User: The target is a bacterial SH3 domain-containing protein.
Target sequence: MSRYALLGLGVAASVLVAQAMPATAQRTGRCIVSDPTGTRLNVRNAPQGDVIGRLRNGTEVRIIDTARDHKGQPWAYVGYWRGGRIGWVFREFISCY
Starting antibody Fv: VH: QVQLVQSGAEVKKPGSSVKVSCKASGGTIRRDPVSWVRQAPGQGLEWMGWIIAIGDFDNYAQKFQGRVIITADESSNTAYMELNSLKSEDTAVYYCAKTRPPITTDPDYTLDFNMEIWGQGTMVTVSS VL: DIVLTQTPLSLPVSLGDQASISCRSSQSLLDPFGTTDLHWYLQKPGQSPKLLIYKVSNRASGVPDRFSGSGSGTDFTLKISRVEAEDLGVYFCSQSLNFRPGTFGAGTKLELK

In silico complex, binder last:
Amino acid sequence: MSRYALLGLGVAASVLVAQAMPATAQRTGRCIVSDPTGTRLNVRNAPQGDVIGRLRNGTEVRIIDTARDHKGQPWAYVGYWRGGRIGWVFREFISCY
Amino acid sequence: QVQLVQSGAEVKKPGSSVKVSCKASGGTIRRDPVSWVRQAPGQGLEWMGWIIAIGDFDNYAQKFQGRVIITADESSNTAYMELNSLKSEDTAVYYCAKTRPPITTDPDYTLDFNMEIWGQGTMVTVSS
Amino acid sequence: DIVLTQTPLSLPVSLGDQASISCRSSQSLLDPFGTTDLHWYLQKPGQSPKLLIYKVSNRASGVPDRFSGSGSGTDFTLKISRVEAEDLGVYFCSQSLNFRPGTFGAGTKLELK
């Protein structure tokens, strides 16, 4: 695993592959933070765990994993839609398309 | 090359507030955490909190909860730390710091909270 | 909060000595993705801290190979194989587990005898 500067060789090949897989995948994986209370969505280190940060409504995220807490309520481990991992959020406060 | 330049030294009265700026150049603050760390004279380092501008994703150390507000302005590429209800024990050098941005096509990259790039520090003196 | 305990707090050395600094965490620093977010910084007098080692054992850019980090779980060590004058200063360990605003150890002052 390493960081790259994409200087034309690999990037050009990646762009061509992206032409082959454009539209259908993004509809099933793209989610939006939508806390119905209008406040920022708590992000936690585990389902029902400690708050480790807050995200504003409208933030684009993706679901990486899911779990249920001890009351059976659903949680999602999310990352930024085009970025790194964030943490656990209450599943009902994100809307996926 | 990424650089962080902070606002100048300030002298404040107890009970007032201070807002320190941290302007980045040679790179963006959009996707990486910007942390704030302080150091009282002769003392160690104390992490106050961080922000990632995307989503205004922030967190604060428990000691500062309720007194500190950390914000980011993507358009000016500047982070801010505001500390309210100042006391004499808040006299310290305040640093902003961030990780070096990764260059990667991996959409699952891990956010790094190590602090490779540091501002020059801002002395805040709280005295009556 | 996670407490990091550094020992010793003061480490007198002669130039050319080996030096070893310990950092012990009150809880494991292994994250769910198999990484350990334990870092080492050096602060020279009048300067901002500088990152030396990140994630236990990785040297930051420009850090000489006489610096090495090791450890796992709760116990971590920074070693300097041959101390040079430019290495003098205060060394801090730091953790950033679970994206919480991290904590620092109290520091270890590396100074001449």
All structures and binding changes here are computed predictions, not experimental observations.

Numbering each chain sequentially, what do HC I54→L and HC P107→I do in the first round?

Advisor: Predicted binding is stronger, and this becomes the parent sequence. In CDR-H2, HC L54 keeps isoleucine's packing and backbone hydrogen bond with target Y80. In CDR-H3, HC I107 keeps proline's backbone bond to target R62 and adds packing against it, although HC T110 loses its hydrogen bond to target R85. The added packing may help, but neither substitution is tested alone.

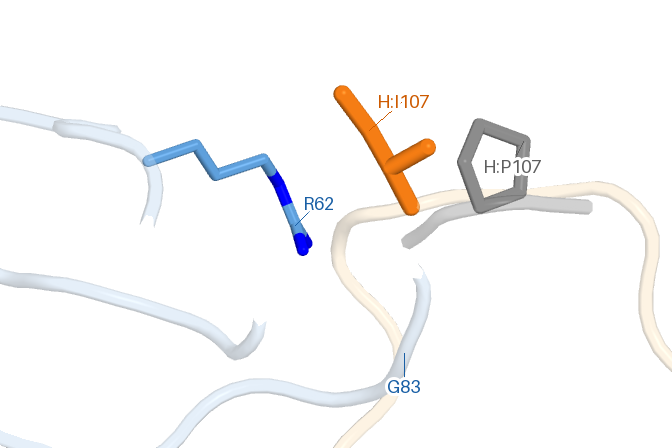
HC P107→I beside target R62 and G83, with the old side chain gray, the new one orange and target residues blue. Throughout, dashed lines are the polar contacts of just the one model drawn; the text counts only contacts that most of the models share.

User: What about HC F57→Y?

Advisor: It is predicted to diminish binding. Both rings lie against target V43, G53, R54, L55 and I86. The added hydroxyl may be awkward to accommodate in this largely nonpolar patch, but the unchanged contacts do not explain the loss.

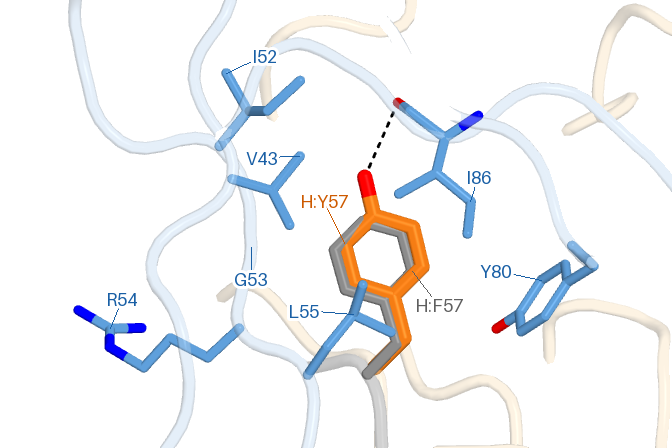
HC F57→Y among target V43, G53, R54, L55 and I86.

User: And HC G55→D with LC F33→Y and LC N98→H?

Advisor: Predicted binding is far weaker, with no reliable bound structure. In the parent sequence, HC G55 forms a backbone-to-backbone hydrogen bond with target R56, LC F33 rests on target Y77 and R85, and LC N98 grazes target N45 and I52. A side chain at HC 55 could disturb the backbone pairing, though any of these substitutions may contribute.

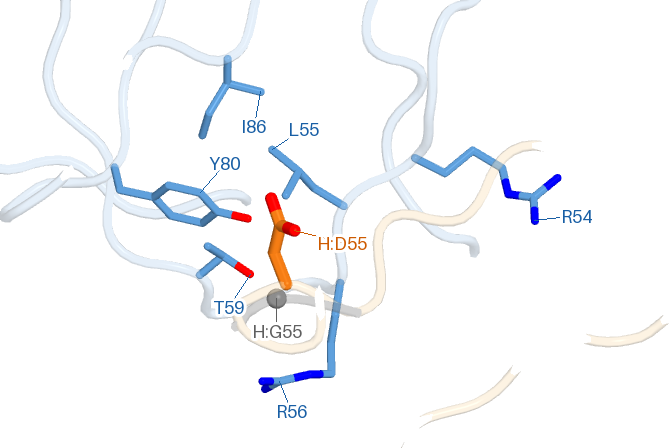
HC G55→D overlaid on the parent pose near target L55, R56 and T59.

User: How do HC G55→N and HC I107→L fare?

Advisor: They are predicted to diminish binding sharply, leaving the pose uncertain. Leucine preserves the hydrophobic character of HC I107, which lies against target R62, whereas asparagine adds bulk where glycine pairs with target R56. Suspicion falls on the glycine's replacement, without proof.

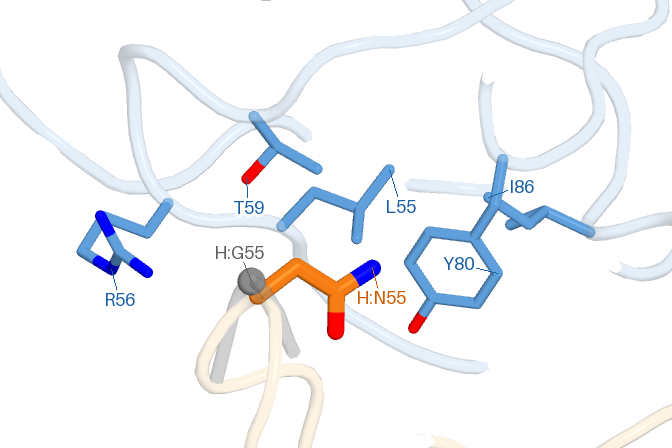
HC G55→N overlaid on the parent pose near target L55, R56 and Y80.

User: What happens with HC A53→D and HC F57→V?

Advisor: The variant is predicted to bind much more weakly and has no dependable pose. HC A53 only brushes target R56, and aspartate brings bulk and charge there. Valine probably cannot span the patch around target V43, L55 and I86 as phenylalanine does. Their effects cannot be separated.

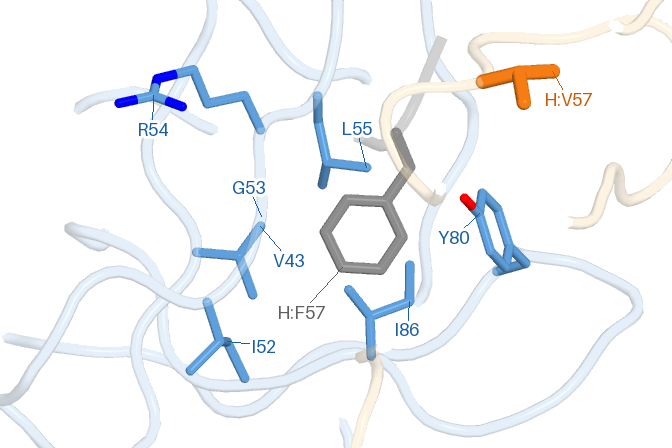
HC F57→V facing target V43, L55 and I86.

User: What does HC G55→S do alone?

Advisor: Predicted binding is far weaker, and no convincing complex emerges. Even a small side chain is therefore enough to upset the position that pairs with target R56. The likely reason is tight space, or a backbone conformation that only glycine adopts easily.

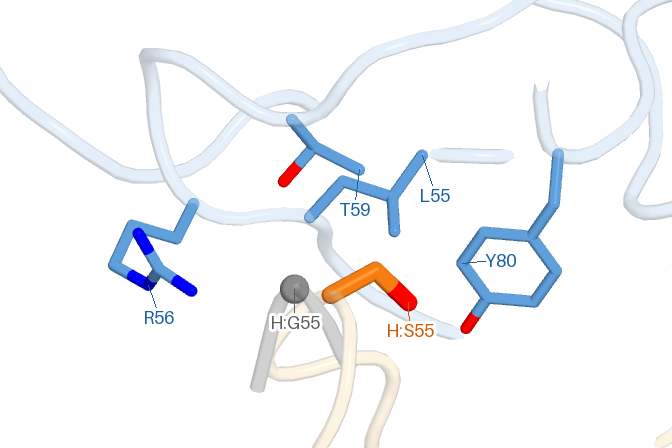
HC G55→S overlaid on the parent pose near target L55, R56 and T59.

User: Next, HC R31→G with HC L54→P?

Advisor: The pair is predicted to diminish binding. In CDR-H1, glycine gives up the hydrogen bond from HC R31 to the backbone of target R82. HC P54 retains leucine's packing and backbone bond with target Y80. The missing arginine bond is the visible loss, but proline could also strain the loop.

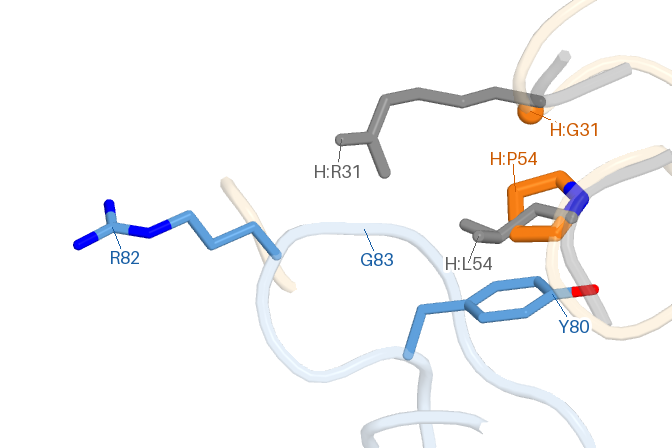
HC L54→P and HC R31→G near target Y80, R82 and G83.

User: How about HC Y109→E?

Advisor: Predicted binding is weaker. HC Y109 lies over target G83 and G84, hydrogen bonds to the G84 backbone and pairs backbone to backbone with target R85. Glutamate makes only glancing contact with G84 and R85. Glycines leave the backbone exposed, which probably suits a flat ring better than a flexible, charged chain.

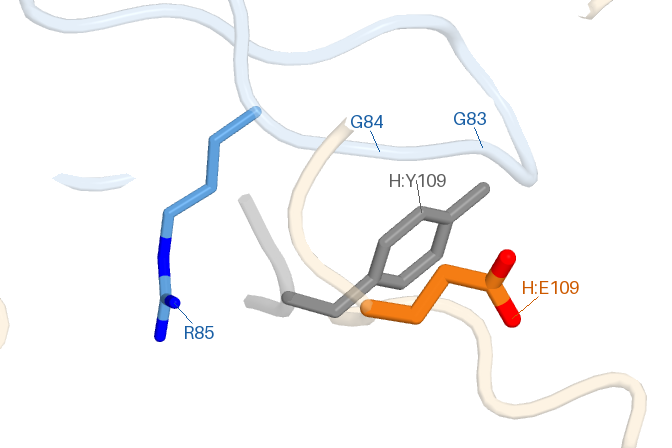
HC Y109→E beside target G83, G84 and R85.

User: What comes of HC A53→S and HC L111→G?

Advisor: This design is predicted to bind far more weakly. HC S53 skims target R56 as alanine does, while glycine removes the packing of HC L111 on target R85. HC Y109 also loses its packing on target G83 and G84, and HC D56 on target R56, though HC I107 gains contact with target R82. Leucine may brace CDR-H3, but serine's share is unknown.

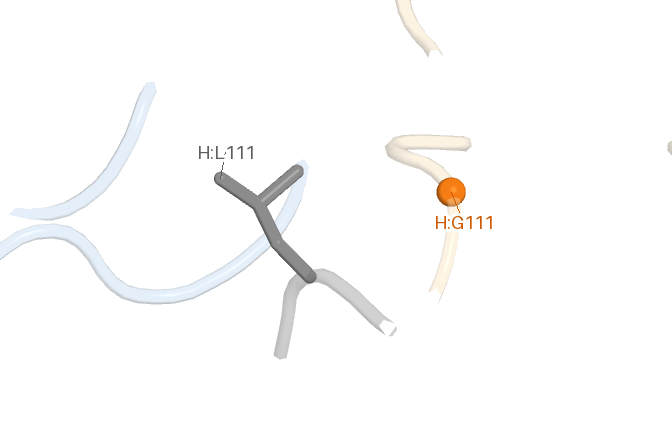
HC L111→G with the parent binder overlaid on the new pose and no target residue near enough to draw.

User: And HC F57→E?

Advisor: It is predicted to diminish binding greatly, and the pose becomes unreliable. Although the site is rich in arginine, this position faces target V43, L55 and I86. Losing the ring and pressing a carboxylate against those nonpolar side chains is probably costly.

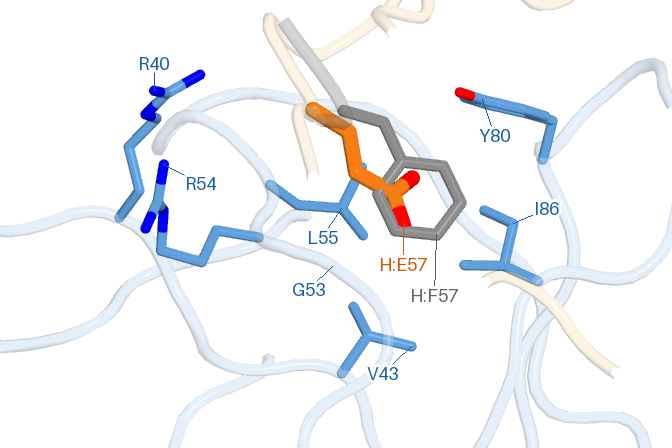
HC F57→E overlaid on the parent pose near target R40, V43, L55 and I86.

User: What about HC A53→V with HC N59→I?

Advisor: Predicted binding is much weaker, with no trustworthy pose. HC N59 packs against target I52 and G53 and hydrogen bonds to the I52 backbone, a bond isoleucine's side chain cannot make. Valine might also crowd the loop near target R56, so the cause is unresolved.

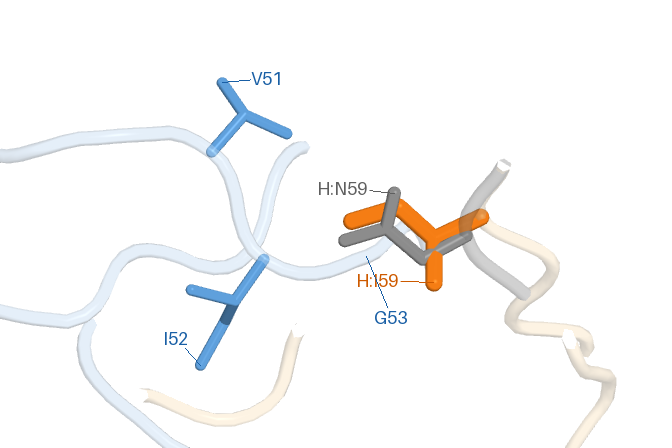
HC N59→I overlaid on the parent pose near target V51, I52 and G53.

User: How does HC F57→I fare?

Advisor: The variant is predicted to bind far more weakly and finds no clear placement. Hydrophobicity alone is apparently insufficient. A branched side chain probably cannot match the ring's broad contact across target G53, R54 and L55 while reaching V43 and I86.

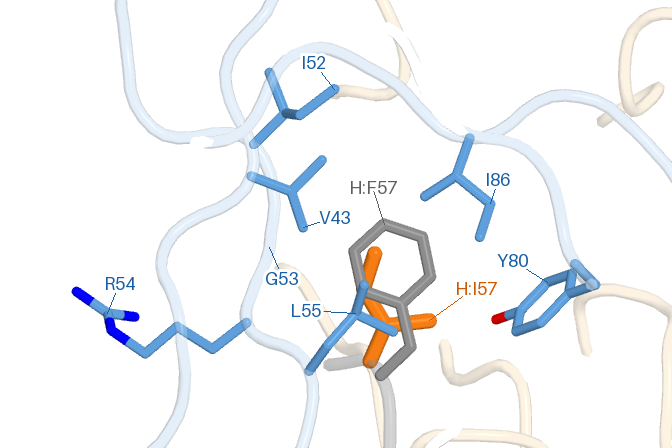
HC F57→I among target V43, G53, R54, L55 and I86.

User: And HC Y109→K?

Advisor: It is predicted to diminish binding. Lysine keeps the backbone pairing with target R85 but loses tyrosine's packing on target G83 and G84 and its bond to G84. Since both charges do worse here, the missing ring is the likelier explanation.

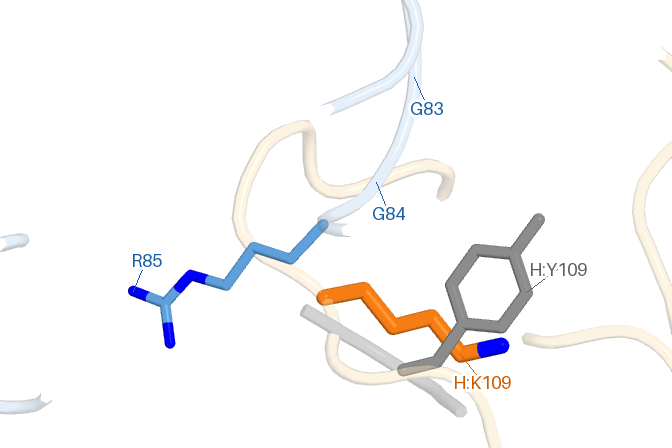
HC Y109→K beside target G83, G84 and R85.

User: What do HC L54→R, HC F57→Y and HC N59→D do together?

Advisor: Predicted binding is far weaker, without a credible pose. Arginine puts a charge where leucine meets target Y80, and aspartate lacks the amide that donates a hydrogen bond to the target I52 backbone. Tyrosine alone preserves the pose in round 2, so the other substitutions probably contribute.

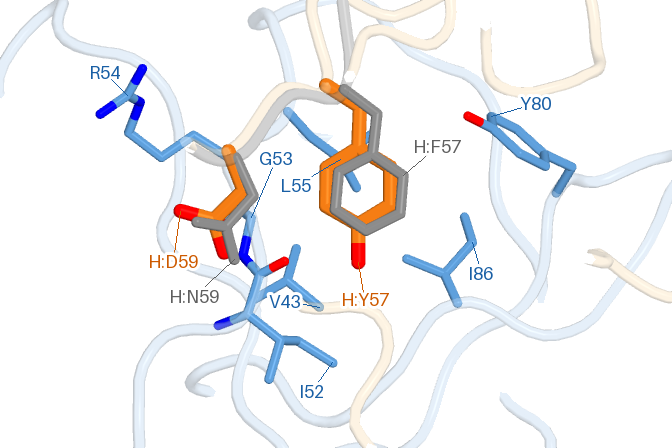
HC F57→Y and HC N59→D overlaid on the parent pose near target I52, G53, L55 and I86.

User: What about HC I52→W and HC G55→E?

Advisor: They are predicted to diminish binding severely, and the complex is poorly defined. HC I52 has only slight contact with target Y80, and tryptophan may be too bulky there. Glutamate displaces the glycine paired with target R56, which could suffice given the serine result.

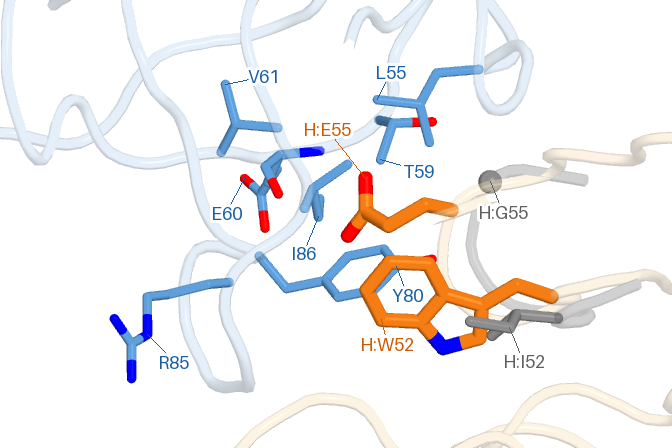
HC G55→E and HC I52→W overlaid on the parent pose near target L55, T59 and Y80.

User: And HC L54→V, HC I107→N and HC Y109→Q?

Advisor: This combination is predicted to bind much more weakly, with no settled pose. It shortens the side chain against target Y80, makes the one against target R62 polar, and removes the ring over target G83 and G84. Lost packing is a plausible cause, but cannot be assigned to one substitution.

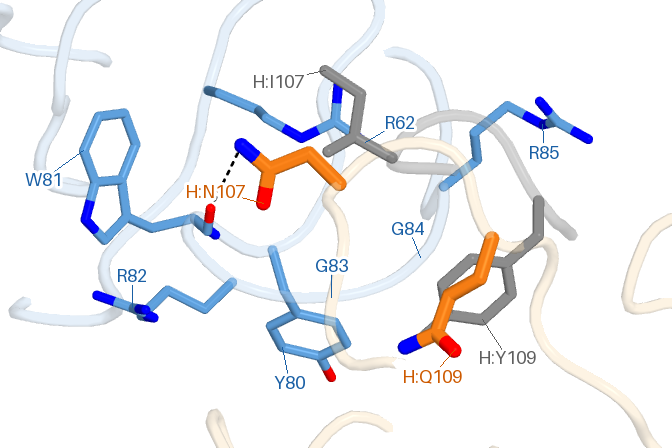
HC I107→N and HC Y109→Q near target R62, G83, G84 and R85.

User: What does HC D58→Y do?

Advisor: It is predicted to boost binding and becomes the parent sequence. Aspartate's salt bridge with target R40 gives way to packing against target R40 and R54, while the backbone pairing with R54 remains. HC D56 now forms a salt bridge with R40, and HC N59 gains a hydrogen bond to R54. Aromatic rings stack well on arginine, so the design seems to gain packing while a neighbor takes over the charge pairing.

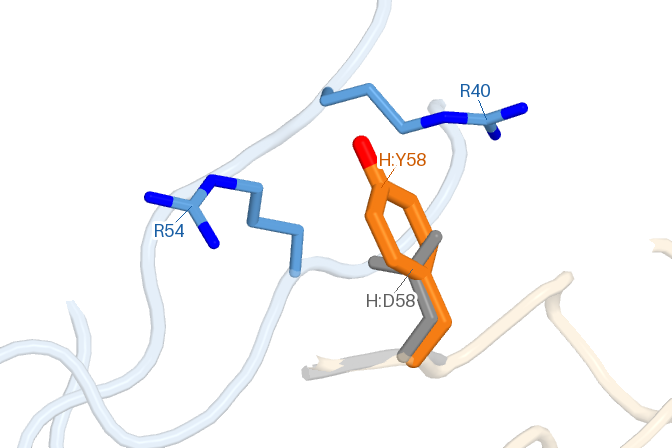
HC D58→Y beside target R40 and R54.

User: How about HC F57→Y with HC P102→T and HC I103→P?

Advisor: Predicted binding is stronger, so all are carried forward. HC Y57 covers the same target residues as phenylalanine: V43, G53, R54, L55 and I86. HC 102 and 103 make no lasting target contact before or after, so the contacts do not explain the gain. Moving the proline may reshape CDR-H3, or HC Y58 may alter the setting. Tyrosine alone does worse in round 2 and cannot simply take the credit.

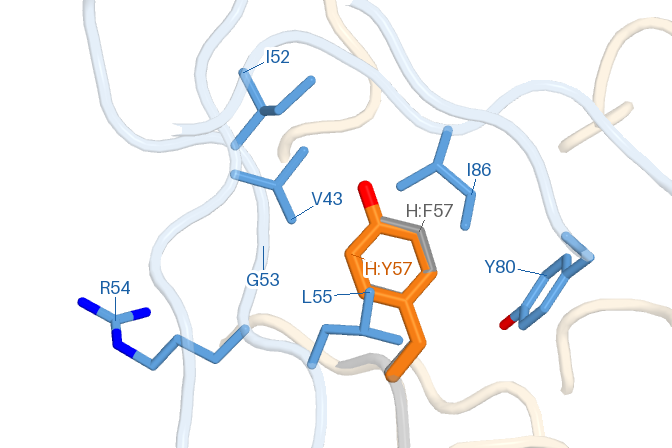
HC F57→Y among target V43, G53, R54, L55 and I86.

User: Which design is best overall, and what does this target want?

Advisor: The round 18 design is predicted to bind far more tightly than the start, with a confidently modelled interface. It carries HC I54→L, F57→Y, D58→Y, P102→T, I103→P and P107→I.

Its sequence: VH: QVQLVQSGAEVKKPGSSVKVSCKASGGTIRRDPVSWVRQAPGQGLEWMGWIIALGDYYNYAQKFQGRVIITADESSNTAYMELNSLKSEDTAVYYCAKTRPTPTTDIDYTLDFNMEIWGQGTMVTVSS VL: DIVLTQTPLSLPVSLGDQASISCRSSQSLLDPFGTTDLHWYLQKPGQSPKLLIYKVSNRASGVPDRFSGSGSGTDFTLKISRVEAEDLGVYFCSQSLNFRPGTFGAGTKLELK

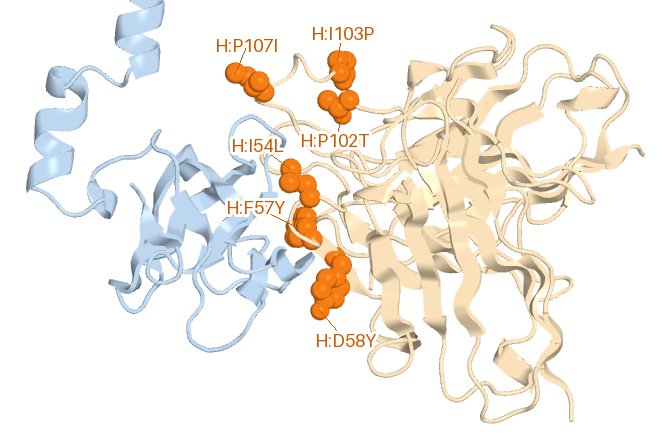
The whole final complex, with the target pale blue, the binder pale orange and side chains changed from the start as orange spheres.

In CDR-H2, the predictions favor close pairing with the target strand from I52 to R56. That means glycine at HC 55, an aromatic ring at HC 57 against target V43, L55 and I86, and tyrosine at HC 58 against target R40 and R54. The best design also has HC L54 on target Y80, HC D56 forming salt bridges with target R40 and R56, and HC N59 bonding to the target I52 backbone.

In CDR-H3, they favor tyrosine at HC 109 over target G83 and G84. Less directly, they support hydrophobic residues at HC 107 and 111, which finish against target R82 and R85 respectively. HC D108 pairs with target R62 and R85, while LC F33, N98, F99 and R100 add packing on target Y77, N45 and I52.

The predictions argue against any side chain at HC 55, a nonaromatic residue at HC 57 and a charge at HC 109. The target's many arginines do not make acidic substitutions generally useful: close backbone fit and well-placed rings appear to matter more.